# Side-chain requirements of a minibinder against a Bacillales EthD domain-containing protein

A phenylalanine on a strand is the only aromatic residue at the site examined here, on an EthD domain-containing protein from Bacillales. The binder is a helical miniprotein of 78 residues. All structures are computed models, and the binding outcomes are predicted from them rather than measured.

Target sequence: MAKFIVLYEEPNDKDGFEKHYMDVHIPLVNELPDIKRTSLDRVVNADNAKSAFYLHVEIEYEDLATLNASLSSPAGQKVKEDAVNLAPFLQAPPQILITD

Starting binder: DDDDDDTPLGRFLRSFIPTMIRALRRLMRDGDPELADRIVDAIRRLERRGRVSAAYRLAWSAVRSAMRARRRRRRRQQ

Predicted structure:
């Protein structure tokens, strides 16, 4: 099992971020091949966190090879292109973890 | 960061950099293309040194700034 994890810090424009993310970005993410599971969790509380985390997104795959192939696909390219459109709503680049 | 390219994250970040460079050049074409070239040179230097995460963060910051500047210009023209 491998996971691609994205943590967004609090946006400078929450309403703009939420609308674009849910209306445009998530549909593109759902087109990624070979996803086992996706979860979106908005952060309610945090203790001893060095960032003001707002949104945790997790994409689960069978293994690292499948994860790499999915992100490198044409659908993955569309997700990368749209991630550029999120930048003006955010204060910092998303933090990224890959787990296995 | 010499082995950054061999990790799944390193491969992802490296693959993202060309997308951000294209966006940066597009966004700055009519404003300050010489500044865009200097930023791209800095991004490429970081990549060559194996500093892929730093290259990604620089590219991201530049694109963000260019997009926010474009949004400000459009609001003033309306």
């Amino acid at each position: 099992m491998a996971k691609f994890i994205v943590l967004y810090e609090e946006p400078n424009d929450k309403d703009g971020f939420e609308k674009h993310y849910m209306d445009v970005h998530i549909p593109l993410v759902n087109e990624l091949p070979d996803i086992k599971r996706t979860s979106l969790d908005r952060v309610v509380n945090a203790d001893n966190a060095k960032s003001a985390f707002y949104l945790h997104v997790e994409i689960e795959y069978e293994d690292l090879a499948t994860l790499n192939a999915s992100l490198s696909s044409p659908a993955g390219q569309k997700v990368k292109e749209d991630a550029v459109n999120l930048a003006p709503f955010l204060q910092a680049p998303p933090q990224i973890l890959i787990t296995d | 960061d010499d082995d950054d390219d061999d990790t799944p994250l390193g491969r992802f970040l490296r693959s993202f950099i060309p997308t951000m460079i294209r966006a940066l050049r597009r966004l700055m074409r009519d404003g300050d293309p010489e500044l865009a070239d200097r930023i791209v040179d800095a991004i490429r230097r970081l990549e060559r040194r194996g500093r892929v995460s730093a290259a990604y963060r620089l590219a991201w910051s530049a694109v963000r700034s260019a997009m926010r500047a474009r949004r400000r210009r459009r609001r003033r023209q309306q």

Every mutation is in the binder. Each design is built on the current lead, which is initially the starting binder.

## Contacts of helices 1 and 3

Design 1, p.Pro8Phe with p.Arg64Lys, is predicted to bind far less avidly than the current lead. In helix 1, Phe8 adds target Leu67 and Asn68 to the contacts of proline. In helix 3, Lys64 keeps a hydrogen bond to the target's Leu90 backbone but loses the one to Asn12, perhaps because lysine cannot bridge both as arginine does.

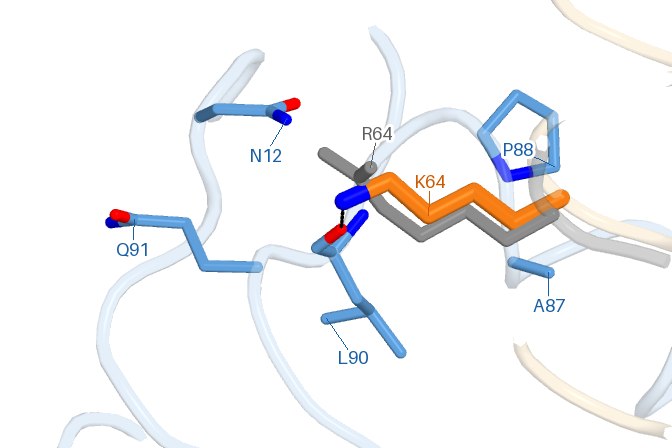
The p.Arg64Lys mutation, with the old side chain gray, the new one orange, and target residues including Asn12, Ala87 and Leu90 blue. Each close-up shows one of several predicted models, with close polar atoms joined by dashes; some don't hold up in repeat predictions, and the text doesn't count them.

Design 2 combines p.Phe12Tyr, p.Ala23Ile and p.Arg68Ser, and its predicted affinity is lower than the current lead's. Tyr12 retains target Phe4, Leu71, Lys80 and Ile96, but its hydroxyl may suit this largely nonpolar pocket poorly. Ile23 gains packing against target Val84, while Ser68 gives up Pro88 and binder Arg64 loses its bond to Asn12.

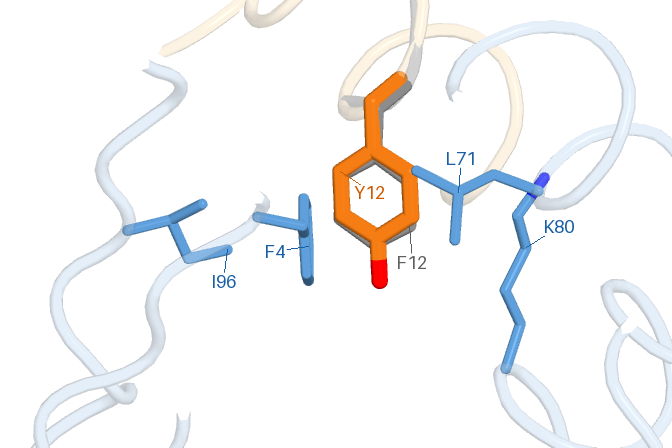
The p.Phe12Tyr mutation among target Phe4, Leu71, Lys80 and Ile96.

Versus the current lead, design 3 (p.Leu9Met, p.Arg22Gln, p.Arg68Tyr) is expected to be a much weaker binder. Met9 adds Leu97 on the target strand, and Gln22 loses only a glancing contact with target Gln77. Tyr68 takes over the hydrogen bond to target Asn12 from binder Arg64. These modest changes do not readily explain so large a decline.

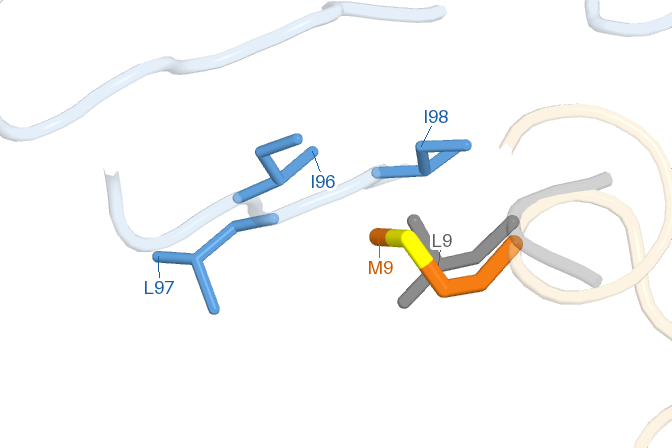
The p.Leu9Met mutation beside target Ile96, Leu97 and Ile98.

Design 4 carries p.Ala23Trp and p.Arg57Glu; computed affinity decreases relative to the current lead. Trp23 rests on target Val84 and donates a hydrogen bond to Glu81, while Glu57 loses a marginal contact with target Pro93. Binder Leu9 leaves target Ile98, so the bulky indole may disturb the seating of helix 1.

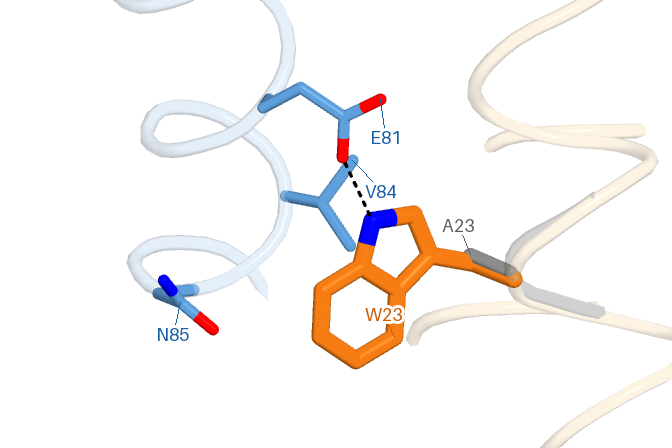
The p.Ala23Trp mutation near target Glu81, Val84 and Asn85.

## Helix 3 and the target surface from Val84 to Pro94

When design 5 (p.Trp60Phe, p.Met67Val, p.Arg71Asn) is modeled, the complex is greatly destabilized relative to the current lead. Phe60 keeps the partners of tryptophan and adds target Pro94. The shorter Val67 no longer reaches target Val84, nor Asn71 target Pro88. All three side chains shrink, which plausibly leaves this nonpolar surface less well covered.

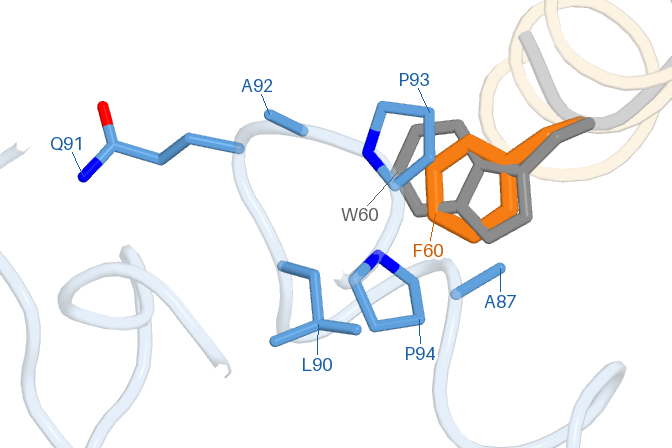
The p.Trp60Phe mutation with target Ala87 and Leu90 through Pro94.

The modeled complex suggests that design 6 (p.Phe16Tyr, p.Val63Leu, p.Met67Phe) binds more tightly than the current lead, which it replaces. Tyr16 stays against target Lys80 and Ala83, Leu63 firms up a marginal contact with Val84, and Phe67 spans target Val84, Ala87 and Pro88. Binder Tyr56 also engages target Pro93 and the Pro94 backbone, although binder Arg68 releases Pro88. Fuller hydrophobic coverage is a likely explanation, but no single mutation is isolated.

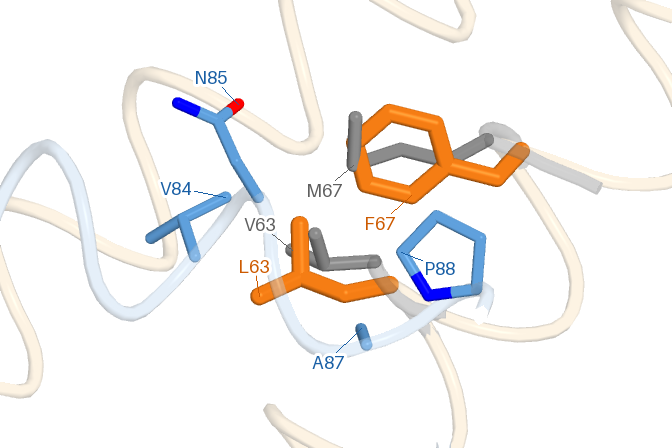
The p.Met67Phe and p.Val63Leu mutations with target Val84, Asn85, Ala87 and Pro88.

## Polar contacts of helix 1 and the flanks of the interface

Design 7, with p.Pro8Leu, p.Ser15Gln and p.Trp60Gln, is expected to bind far less avidly than the current lead. Gln60 holds none of the target residues that tryptophan covers, and the binder shifts. Leu8 trades target Ile98 for Asn68, and binder Leu9 leaves the strand. New hydrogen bonds from Gln15 to target Asn68 and Ser72 apparently cannot replace the lost packing.

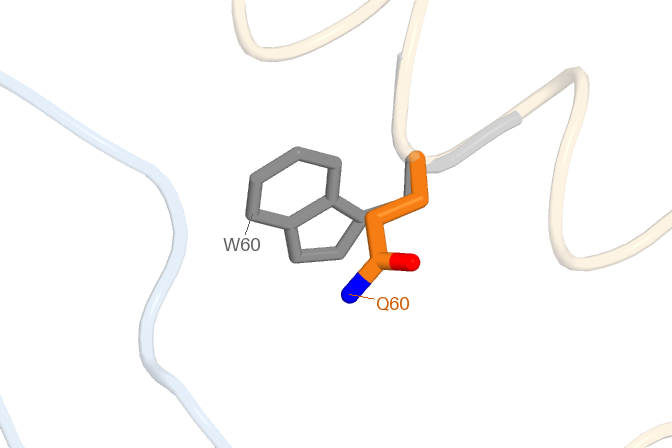
The p.Trp60Gln mutation, with the previous binder superimposed on the new pose.

Design 8 combines p.Leu13His, p.Ser15Glu and p.Phe67Tyr, and predicted affinity falls far below the current lead's. Glu15 forms a salt bridge with target Lys80, and Tyr67 exchanges packing against target Ala87 for a hydrogen bond to Asn85. His13, like leucine, only grazes target Ile96. Binder Phe12 loses target Leu71 and binder Tyr56 disengages, so the polar gains seem to come at the expense of nonpolar fit.

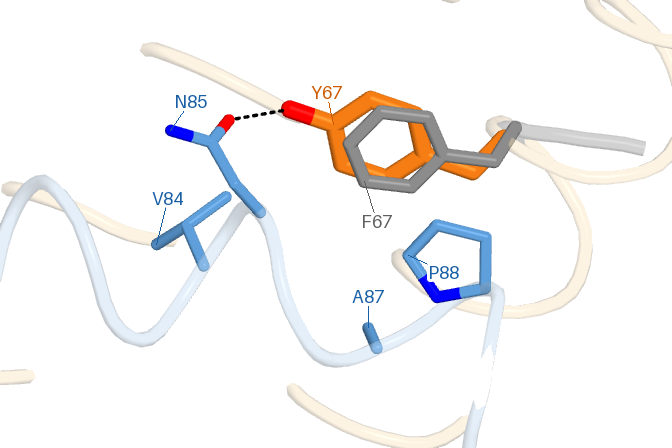
The p.Phe67Tyr mutation with target Val84, Asn85, Ala87 and Pro88.

Versus the current lead, design 9 (p.Arg11Asn, p.Thr19Leu, p.Phe67Pro) is predicted to be much the weaker binder. The model cannot place it reliably, so its contacts are unknown. Leucine cannot reproduce the hydrogen bond from Thr19 to target Gln77, and proline both removes an aromatic ring and may distort helix 3.

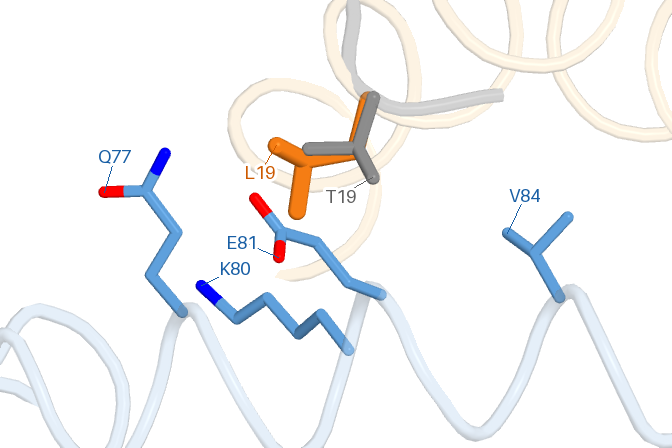
The p.Thr19Leu mutation with target Gln77, Lys80, Glu81 and Val84.

Design 10 carries p.Ile43Leu and p.Arg71Ala; computed affinity increases, and it becomes the current lead. Neither position 43 in helix 2 nor position 71 in helix 3 touches the target consistently, before or after, so contacts do not explain the gain. Leucine and alanine both favor helices and may stabilize the binder itself.

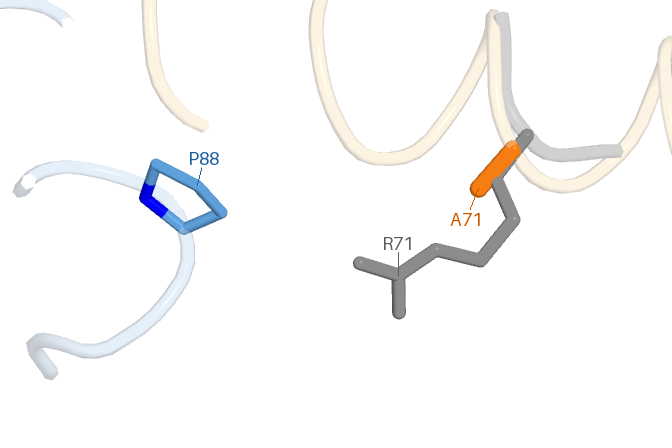
The p.Arg71Ala mutation with target Pro88.

## Helix 1 and the pocket at target Phe4

When design 11 (p.Phe12Trp, p.Leu13Met, p.Tyr16Phe) is modeled, the complex is far less stable than that of the current lead. Trp12 keeps target Phe4, Leu71 and Ile96 but loses Lys80, and Met13 makes no lasting contact. Phe16 adds target Val84, while binder Tyr56 leaves Pro93 and Pro94. The indole may be too large for the pocket.

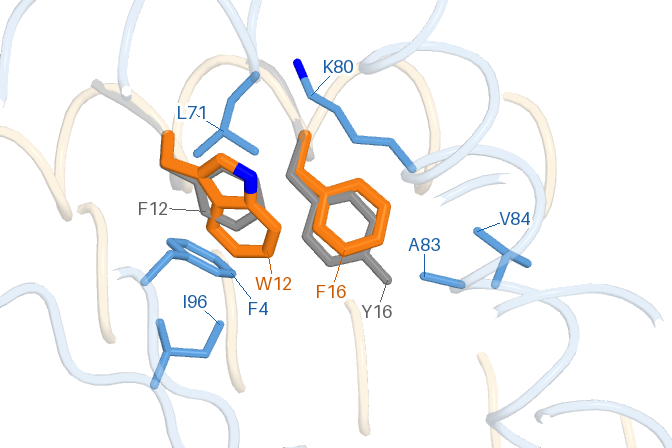
The p.Phe12Trp and p.Tyr16Phe mutations with target Phe4, Leu71, Lys80, Ala83, Val84 and Ile96.

The modeled complex suggests that design 12, p.Pro8Val with p.Ala66Gly, binds more loosely than the current lead. Val8 keeps target Ile98 but loses Leu64, and binder Tyr16 and Trp60 each shed some packing. Position 66 lies off the interface, although glycine there could make helix 3 more flexible.

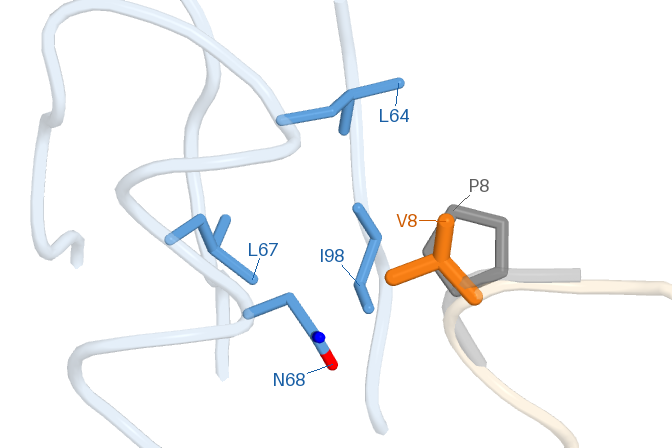
The p.Pro8Val mutation with target Leu64, Leu67, Asn68 and Ile98.

Design 13, with p.Pro8Val, p.Ile17Val and p.Leu63Val, is predicted to bind less avidly than the current lead. Val8 again loses target Leu64, this time gaining Asn68. Val17 has no regular target partner, and Val63 only brushes target Val84 and Ala87. The repeated decline points toward a preference for proline at position 8, without isolating it.

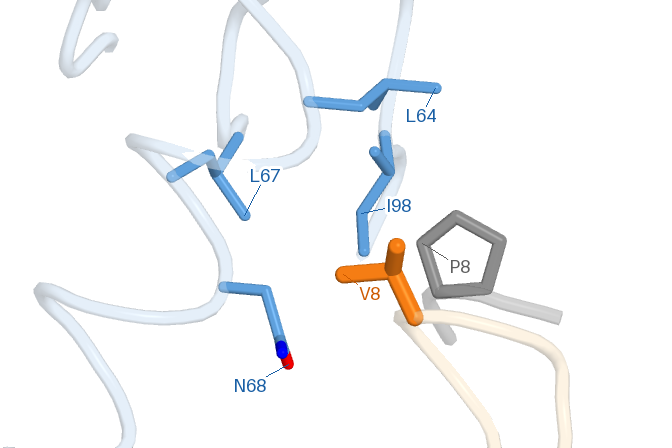
The p.Pro8Val mutation in design 13, beside target Leu64, Leu67, Asn68 and Ile98.

Design 14 combines p.Arg11Met, p.Phe12Leu and p.Arg22Asn, and its predicted affinity is sharply lower than the current lead's. Leu12 reaches target Phe4 and Leu71 but not Lys80 or Ile96. The two replaced arginines only skim target Asn68 and Gln77, so an underfilled pocket is a plausible cause, though the loss of positive charge may contribute.

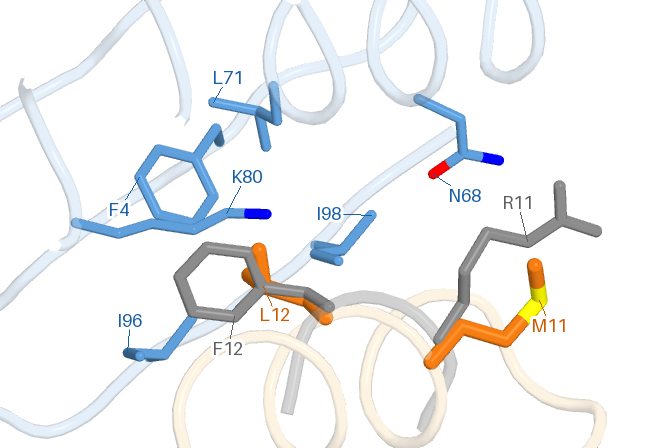
The p.Phe12Leu and p.Arg11Met mutations with target residues including Phe4, Asn68, Leu71, Lys80 and Ile96.

Versus the current lead, design 15 (p.Arg11Trp, p.Phe12Val, p.Arg22His) is expected to be a far weaker binder. Val12 touches target Phe4 and Ile98 but gives up Leu71, Lys80 and Ile96. Neither Trp11 nor His22 finds a stable partner. The result again fits a pocket that needs more than a small aliphatic side chain.

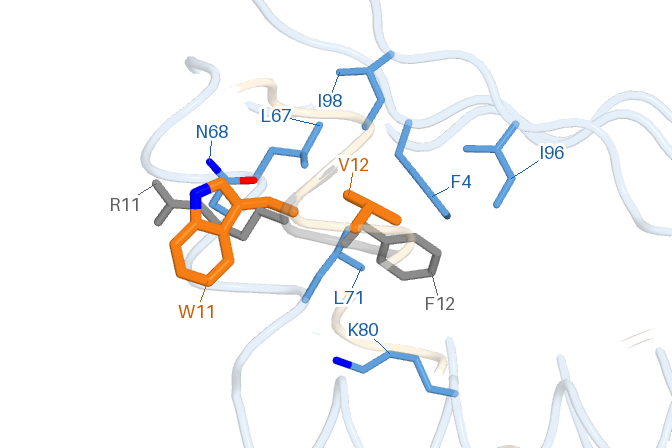
The p.Phe12Val and p.Arg11Trp mutations with target residues including Phe4, Leu71, Lys80, Ile96 and Ile98.

## The patch around target Val84 and Ala87

Design 16 carries p.Gly10Asn, p.Arg11Ala and p.Phe67Met; computed affinity drops steeply relative to the current lead. Met67 retains target Val84 and Pro88 but loses Ala87, while binder Arg68 regains its hold on Pro88. A flat ring may cover this patch better than a flexible chain. Asn10 and Ala11 do not engage the target, but could alter helix 1.

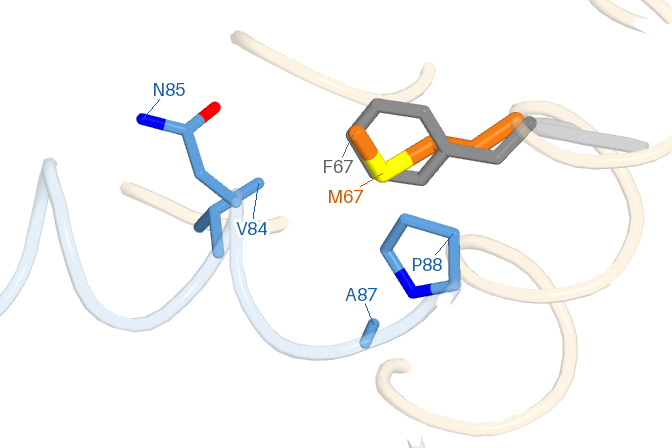
The p.Phe67Met mutation with target Val84, Asn85, Ala87 and Pro88.

When design 17, p.Tyr16Phe with p.Leu63Val, is modeled, the complex is about as stable as that of the current lead, which is retained. Phe16 gains target Val84 as Val63 withdraws from it, so the two may compensate. Because this reverses two mutations of design 6 at no clear cost, it indirectly suggests that Phe67 accounts for much of that earlier gain.

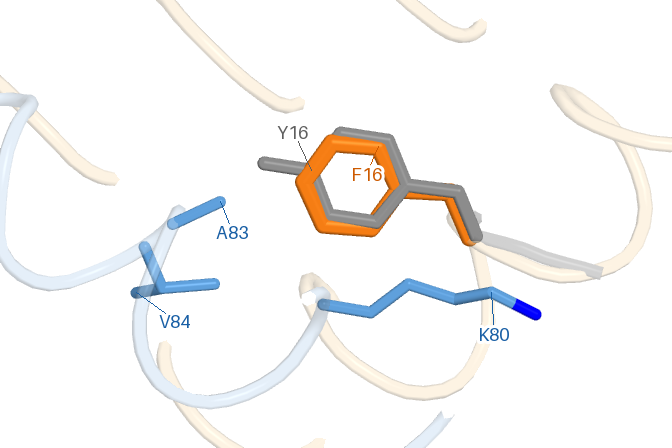
The p.Tyr16Phe mutation with target Lys80, Ala83 and Val84.

## The interface as a whole

Design 10 is the best overall and is predicted to bind far better than the starting binder. It carries p.Phe16Tyr, p.Ile43Leu, p.Val63Leu, p.Met67Phe and p.Arg71Ala.

Final binder: DDDDDDTPLGRFLRSYIPTMIRALRRLMRDGDPELADRIVDALRRLERRGRVSAAYRLAWSALRSAFRARARRRRRQQ

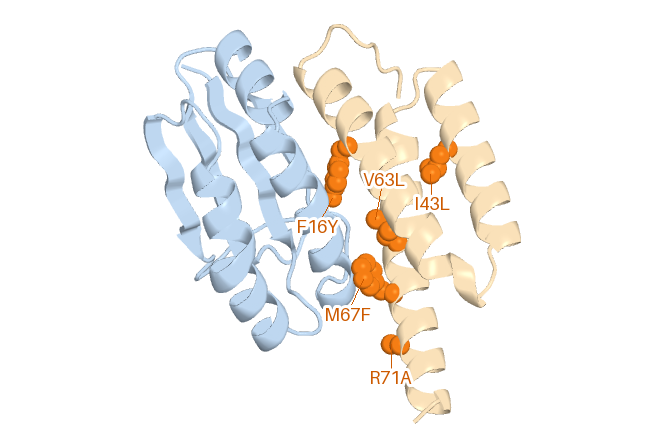
The final complex, with the target pale blue, the binder pale orange and the side chains that differ from the start as orange spheres.

The predictions favor three aromatic anchors on the binder: Phe12 in the pocket formed by target Phe4, Leu71, Lys80 and Ile96; Trp60 across target Ala87 and the loop from Leu90 to Pro94; and Phe67 over target Val84, Ala87 and Pro88. Nonpolar Pro8 and Leu9 together cover target Leu64, Ile96 and Ile98. Hydrogen bonds run from binder Ser15, Thr19 and Tyr56 to target Lys80, Gln77 and the Pro94 backbone, respectively, and from binder Arg64 to both Asn12 and the Leu90 backbone. At binder positions 16 and 63, tyrosine with leucine and phenylalanine with valine serve about equally well.

The predictions disfavor designs with a larger, smaller or more polar residue at position 12, or with replacements of Pro8, Trp60, Arg64 or Phe67. They also disfavor designs that put proline or glycine into helix 3, or that gain polar contacts while losing nonpolar packing. Because every design changes several residues, these preferences remain inferences.